A site built mostly from helices, with hydrophobic side chains lying among amides and carboxylates, poses a mixed chemical problem: a binder has to cover nonpolar surface without stranding polar groups away from water or hydrogen-bond partners. The target here was a type II toxin-antitoxin system VapC family toxin from Moraxella, and the binder was a nanobody (VHH). All structures and effects on binding were computed, and none was measured.

Target sequence: MTKLLIDTDVMIKLTRGNNQAIQLLNTYQKQHQLCVSSINRYELLIGSRNKSELKDLLELLTFFNTLSLNNEIAQMAEKLIIDYNLSHNLQLADALIASTALVNDVGLLSRNKKDFQYTDKINLISYPNS

Starting nanobody: QVQLVETGGGSVQAGDSLTLSCAASERLFLLKAIGWYRQVPGKEREPVAALRFFGGRTNYADSVEGRFTISRDNAKNTMYLRMSSLKPEDTAVYYCAAELPGEDGGITRYWGQGTQVTVSS

Co-folded model of the target and the binder:
């Protein structure tokens, strides 16, 4: 089963119980192992406003495989920042998320393709626009 | 389609405990809620317990609060209803349910076949 990396913006919709996000990810989980990067986890965890939200988030994250940050990903992220920060304002978190997708050779599902589409060789999977 | 199978029903005495299980044919991934309902012959199904995935709330019918506990085990793809301090009025067919988003913004609910619980005085 191929892996699919889920970006933070999709996960936020999911944490809010968004019907489209739930339906889409339930469809994808039939053919993919759903993953998040360490960076996606950190962004979601930092966004929790109270203990109740944190508890719910931690439970939700048990459904996802974590593609952990490692030395190869960190080195790739530096290369992406050198290549794309000045030209496209590539931010640190996006560089690390994109690098996680590239190093693991997995697709990235994101609502904001424009944040990643200039990144060489990344396999972007569009969140349905409706 | 999600298929749900209840097990663990049976006959017990008042005051006993019993745990019902509900196994899903597919992973119980990203549901809106899971729940237990019960039905006495000649009456409509009534909600017993529900566990919402988003918002982290459990809800119990007043008649079972403090005695029944709903839970899930994602690794086993199974939902549970632990029933303690059982009373004869808890006698019913118990159904598990899984709730997913519907196309119209509502809820699509899938049901199990039911399991009989009988509590004798």

Numbering ran sequentially along each chain, without an antibody scheme. In the starting CDR1, F29 lay against target Q29, L34 and F63, and L30 against target L14 and L25, while K32 hydrogen-bonded to target G17 and N19. F54 in CDR2 and P101 in CDR3 both met target I22, and framework residues R72 and N74 rested on target F63. Each trial was made on, and compared with, the best design so far, called the working design.

Trial 1, F54I/G55N in CDR2, reduced predicted binding and was dropped. The F54 ring had covered target L14, T15, G17, I22 and L60, while G55 had grazed target D56. The variant could not be placed reliably. Loss of either aromatic surface or glycine's backbone freedom could have been responsible.

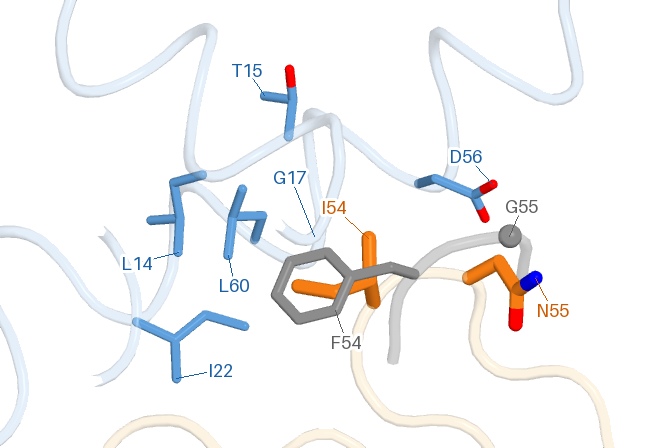
F54I/G55N, with old side chains in gray, new ones in orange, and target L14, T15, G17, I22, D56 and L60 in blue. Here and below, any dashes link polar atoms that lie close in one sampled model; a bond that most other predictions lack is treated as absent in the text.

Trial 2, G102T/G105K in CDR3, was superior by the score and became the working design. Where G102 had only brushed target Q23, T102 formed a backbone hydrogen bond to it. K105 found no lasting partner. Elsewhere, binder F29 gained contact with target L25 and N26, and binder R72 lost its salt bridge to target E59. Replacing the glycines may have steadied the loop, although their contributions were not separated.

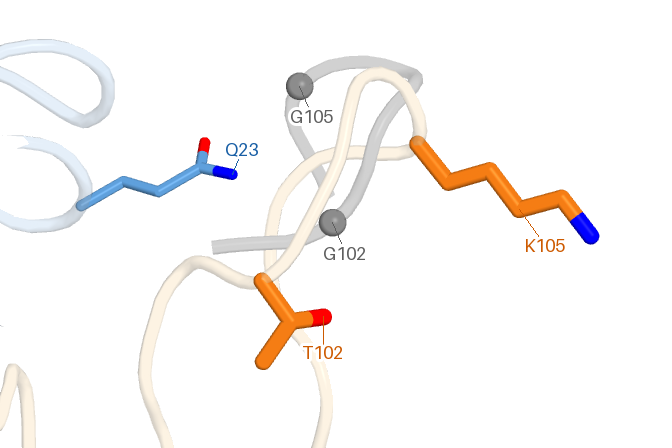
G102T/G105K near target Q23, with the old binder laid onto the new pose.

In trial 3, L30H/L100Q was computed to be strongly unfavorable and was discarded. Binder L30 had nestled among target L14, L25 and F63, with a backbone hydrogen bond to target N26, whereas L100 in CDR3 had scarcely reached N26. No dependable complex emerged. A polar imidazole plausibly suited the hydrophobic surroundings of position 30 poorly, though L100Q may also have disturbed CDR3.

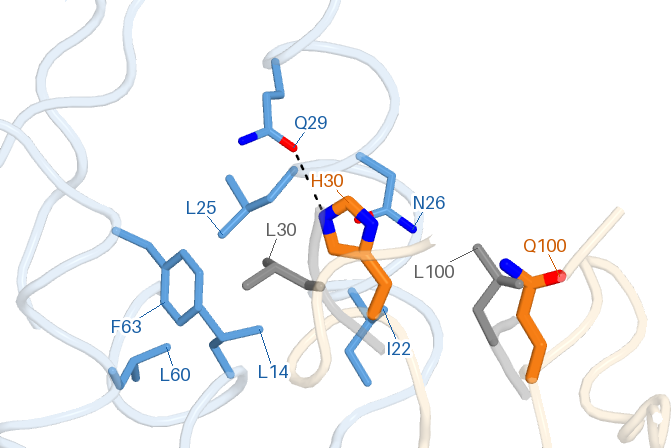
L30H/L100Q with target L14, I22, L25, N26 and F63.

P101V/G106T, in trial 4, improved predicted binding and was carried forward. V101 preserved the proline's contacts with target N19, I22 and Q23, and T106 made no persistent contact. Binder K105 now leaned on target Q20, while the bond between T102 and target Q23 disappeared. These shifts suggested a resettling of CDR3 but did not clearly explain the gain.

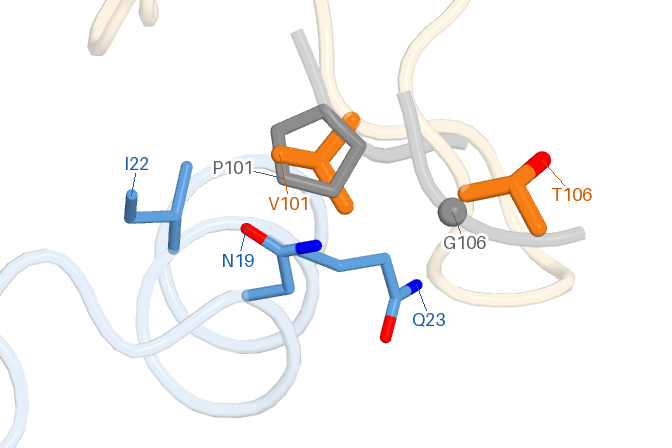
P101V/G106T with target N19, I22 and Q23.

Trial 5, F29R/F54E, was predicted to weaken binding greatly and was rejected. F29 had spanned target L25, N26, Q29, L34 and F63, and F54 had covered target L14, G17, I22 and L60. The variant's placement was uncertain. Both edits put charge where a ring had met largely nonpolar surface, which probably offered little compensation for stripping water from the charged groups.

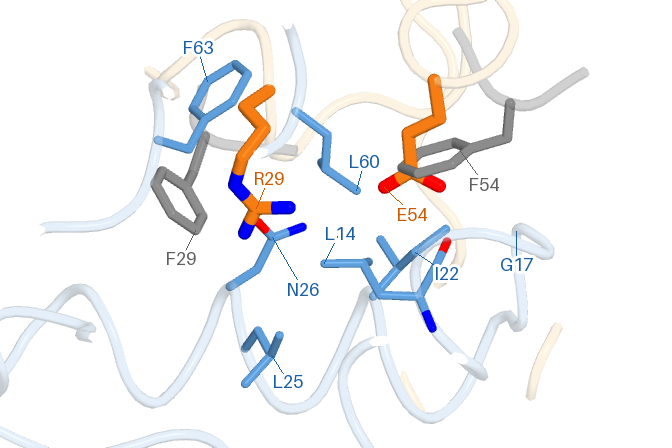
F29R/F54E laid onto the earlier design's pose, with target L14, I22, L25, L60 and F63.

F29W/L30D, in trial 6, was far inferior by the score, and the working design stood. These CDR1 neighbors had shared target L25 and F63, and no reliable arrangement was found after their replacement. Aspartate would have brought a carboxylate into a hydrophobic patch, and tryptophan may have been too bulky. Either could have sufficed.

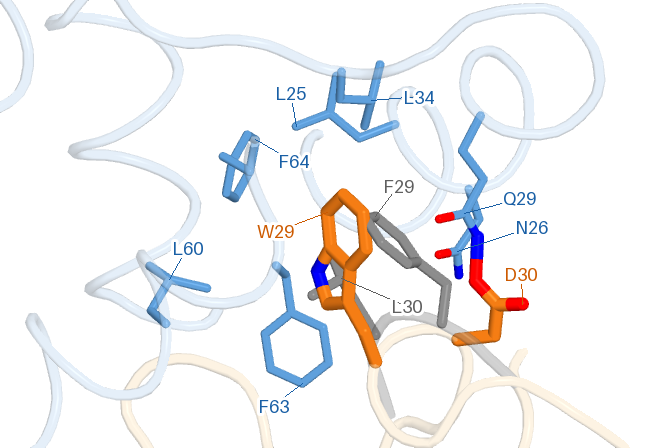
F29W/L30D with target L25, N26, Q29, L34 and F63.

In trial 7, F29I/E103G sharply reduced predicted binding and was set aside. I29 still touched target Q29 and F63 but no longer reached L25, N26 or L34. Binder L30 lost target F63, and hydrogen bonds from binder R27 to target Q29 and from the K105 backbone to target N19 also vanished. Position 103 in CDR3 remained at the fringe of target Q23. The contacts pointed to isoleucine's shorter reach, although a new glycine could also have loosened CDR3.

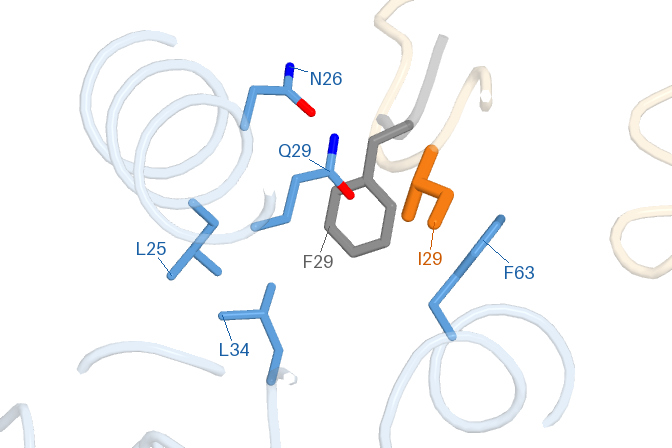
F29I with target L25, N26, Q29, L34 and F63.

Trial 8, F29Y/F54N, was computed to be highly unfavorable and was not kept. Tyrosine added a hydroxyl to the ring that had faced target L34 and F63, while asparagine put a small amide in place of the ring against target L14 and I22. With no trustworthy model of the complex and both rings altered, tolerance for tyrosine alone remained unknown.

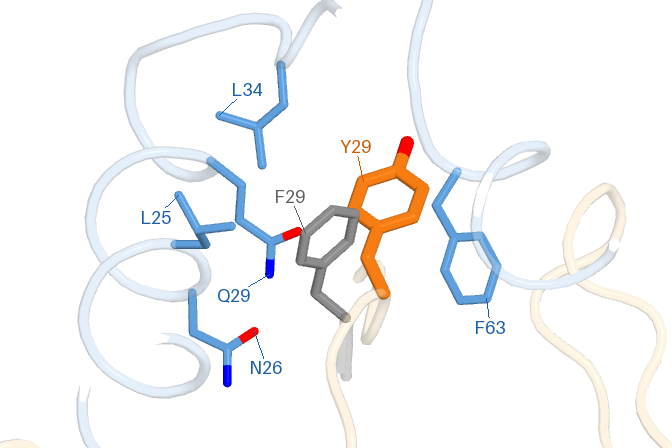
F29Y with target L25, N26, Q29, L34 and F63.

With L30V/E103I, trial 9 was much inferior by the score and was abandoned. The variant had no well-defined binding mode. Valine, though hydrophobic, is shorter than leucine and may have failed to bridge target L14, L25 and F63. Binder E103 had made little contact, but an effect of isoleucine on its loop could not be excluded.

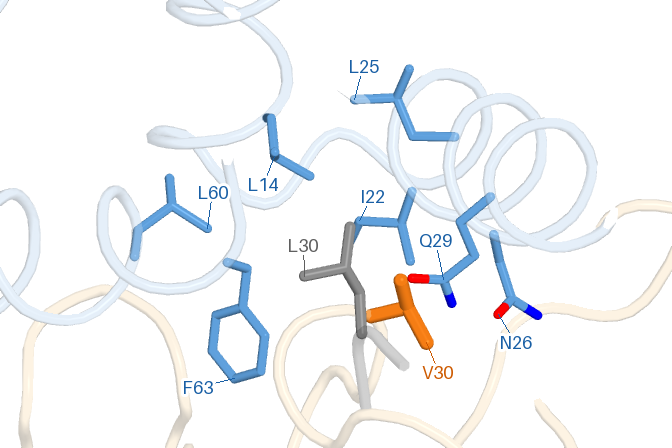
L30V with target L14, I22, L25, N26 and F63.

Trial 10, G56S/I107T, was predicted to strengthen binding, and both edits entered the working design. In CDR2, where G56 had lacked a regular partner, S56 hydrogen-bonded to target D56 through backbone and side chain. In CDR3, T107 turned a glancing contact with target N19 into a hydrogen bond. Small hydroxyl residues appeared to suit these polar groups, outweighing the lost bond between binder R27 and target Q29.

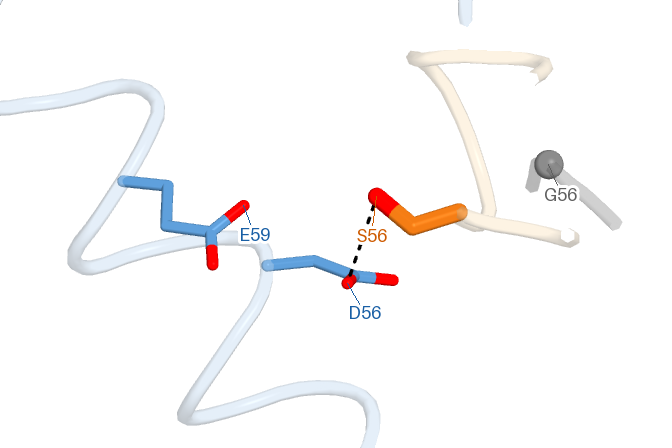
G56S with target D56 and E59.

In trial 11, F54L/T102G was computed to be unfavorable and was dropped. L54 held on to target L60 but gave up the ring's contacts with L14, G17 and I22, and binder K32 also parted from target I22. Position 102 only skimmed target Q23 before and after. Diminished packing at position 54 was the likelier cause, though it was not isolated.

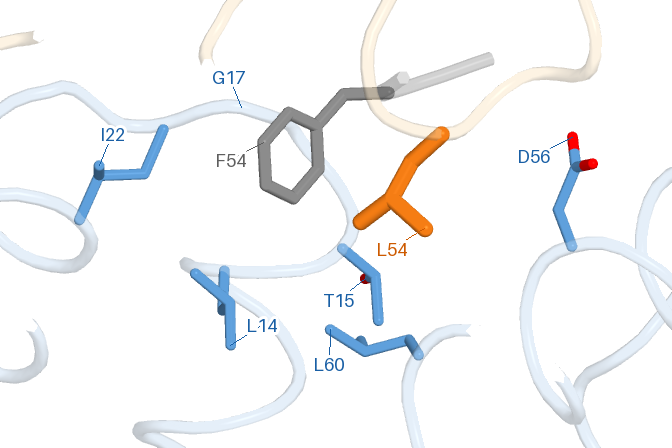
F54L with target L14, G17, I22 and L60.

Trial 12, L31I in CDR1, improved predicted binding and was retained. Neither side chain engaged the target consistently, but the adjacent L30 gained contact with target I22, and binder K105 with target Q23. The benefit was presumably indirect, perhaps because the β-branched residue adjusted the shape of the loop.

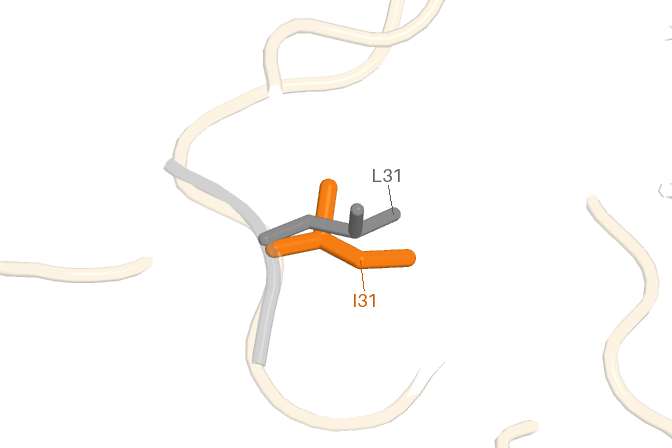
L31I, with no target residue close enough to be drawn.

F29M/V101F, in trial 13, was predicted to weaken binding severely and was discarded. F29 had rested on target N26, Q29, L34 and F63, and V101 on target N19, I22 and Q23. The new residues could not be located with confidence. Flexible methionine may have been a poor substitute for a flat ring, and phenylalanine may have crowded the space that valine had occupied.

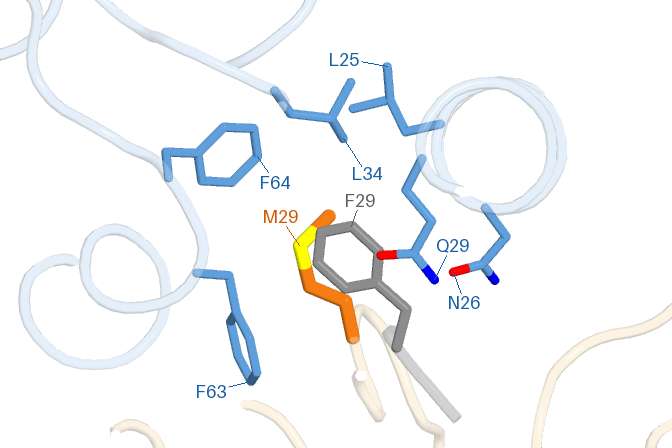
F29M with target L25, N26, Q29, L34 and F63.

Trial 14, V101L, was far inferior by the score and was not adopted. L101 kept target N19 and I22 but lost Q23. Farther away, binder L30 lost target I22, and F54 lost target L14 and G17. New contacts from binder R27, F29 and F53 to target Q29, L25 and D56, respectively, did not compensate. The longer side chain seemed to have shifted how the whole nanobody sat.

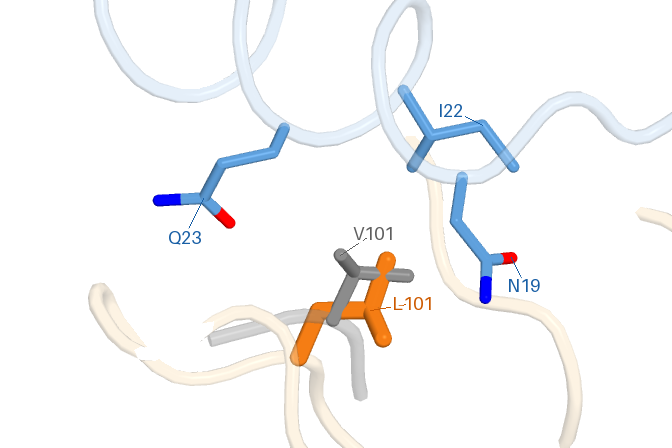
V101L with target N19, I22 and Q23.

In trial 15, F54V greatly reduced predicted binding and was rejected. The ring had reached target L14, G17 and I22, whereas valine met only G17. Binder K32 lost target I22 as well, and a new hydrogen bond from binder S56 to target E59 did not offset these losses. This single edit indicated that position 54 depended on size and shape beyond simple hydrophobicity.

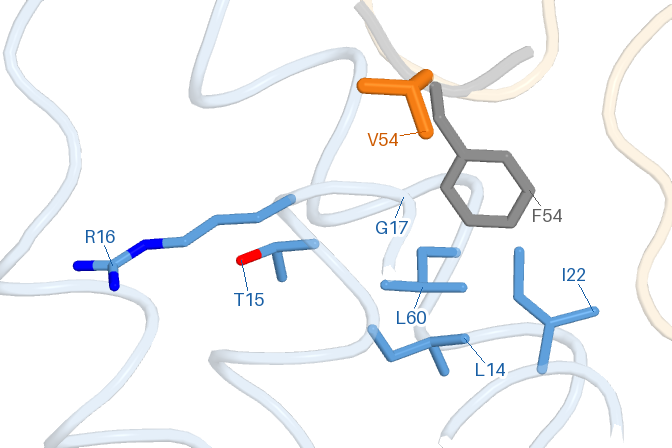
F54V with target L14, T15, G17, I22 and L60.

The best design overall was that of trial 12, carrying L31I/G56S/P101V/G102T/G105K/G106T/I107T. It was far superior to the start by the score, and its interface was predicted with confidence.

Final nanobody: QVQLVETGGGSVQAGDSLTLSCAASERLFLIKAIGWYRQVPGKEREPVAALRFFGSRTNYADSVEGRFTISRDNAKNTMYLRMSSLKPEDTAVYYCAAELVTEDKTTTRYWGQGTQVTVSS

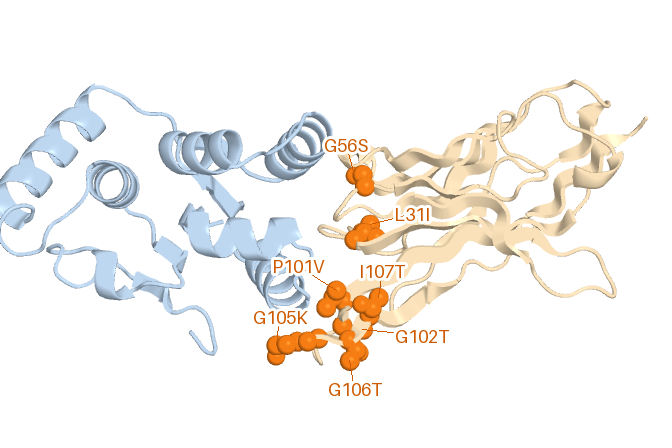
The whole final complex, with the target in pale blue, the binder in pale orange, and side chains that differ from the start as orange spheres.

The predictions favored a binder that kept its hydrophobic anchors: phenylalanine at 29 against target L34 and F63, leucine at 30 among target L14, I22, L25 and F63, and phenylalanine at 54 over target L14, G17 and I22. Position 101 was best served by a compact valine against target N19, I22 and Q23. Single edits supported the preferences at 54 and 101, while those at 29 and 30 rested on paired edits.

Around these anchors, the favored design supplied hydrogen-bond partners, with S56 for target D56, the unedited K32 for target G17 and N19, and T107 and the K105 backbone for target N19. Isoleucine at 31 helped without lasting contact of its own. The changes to avoid, by these predictions, were charged, polar or smaller side chains at 29, 30 and 54, and added bulk at 101.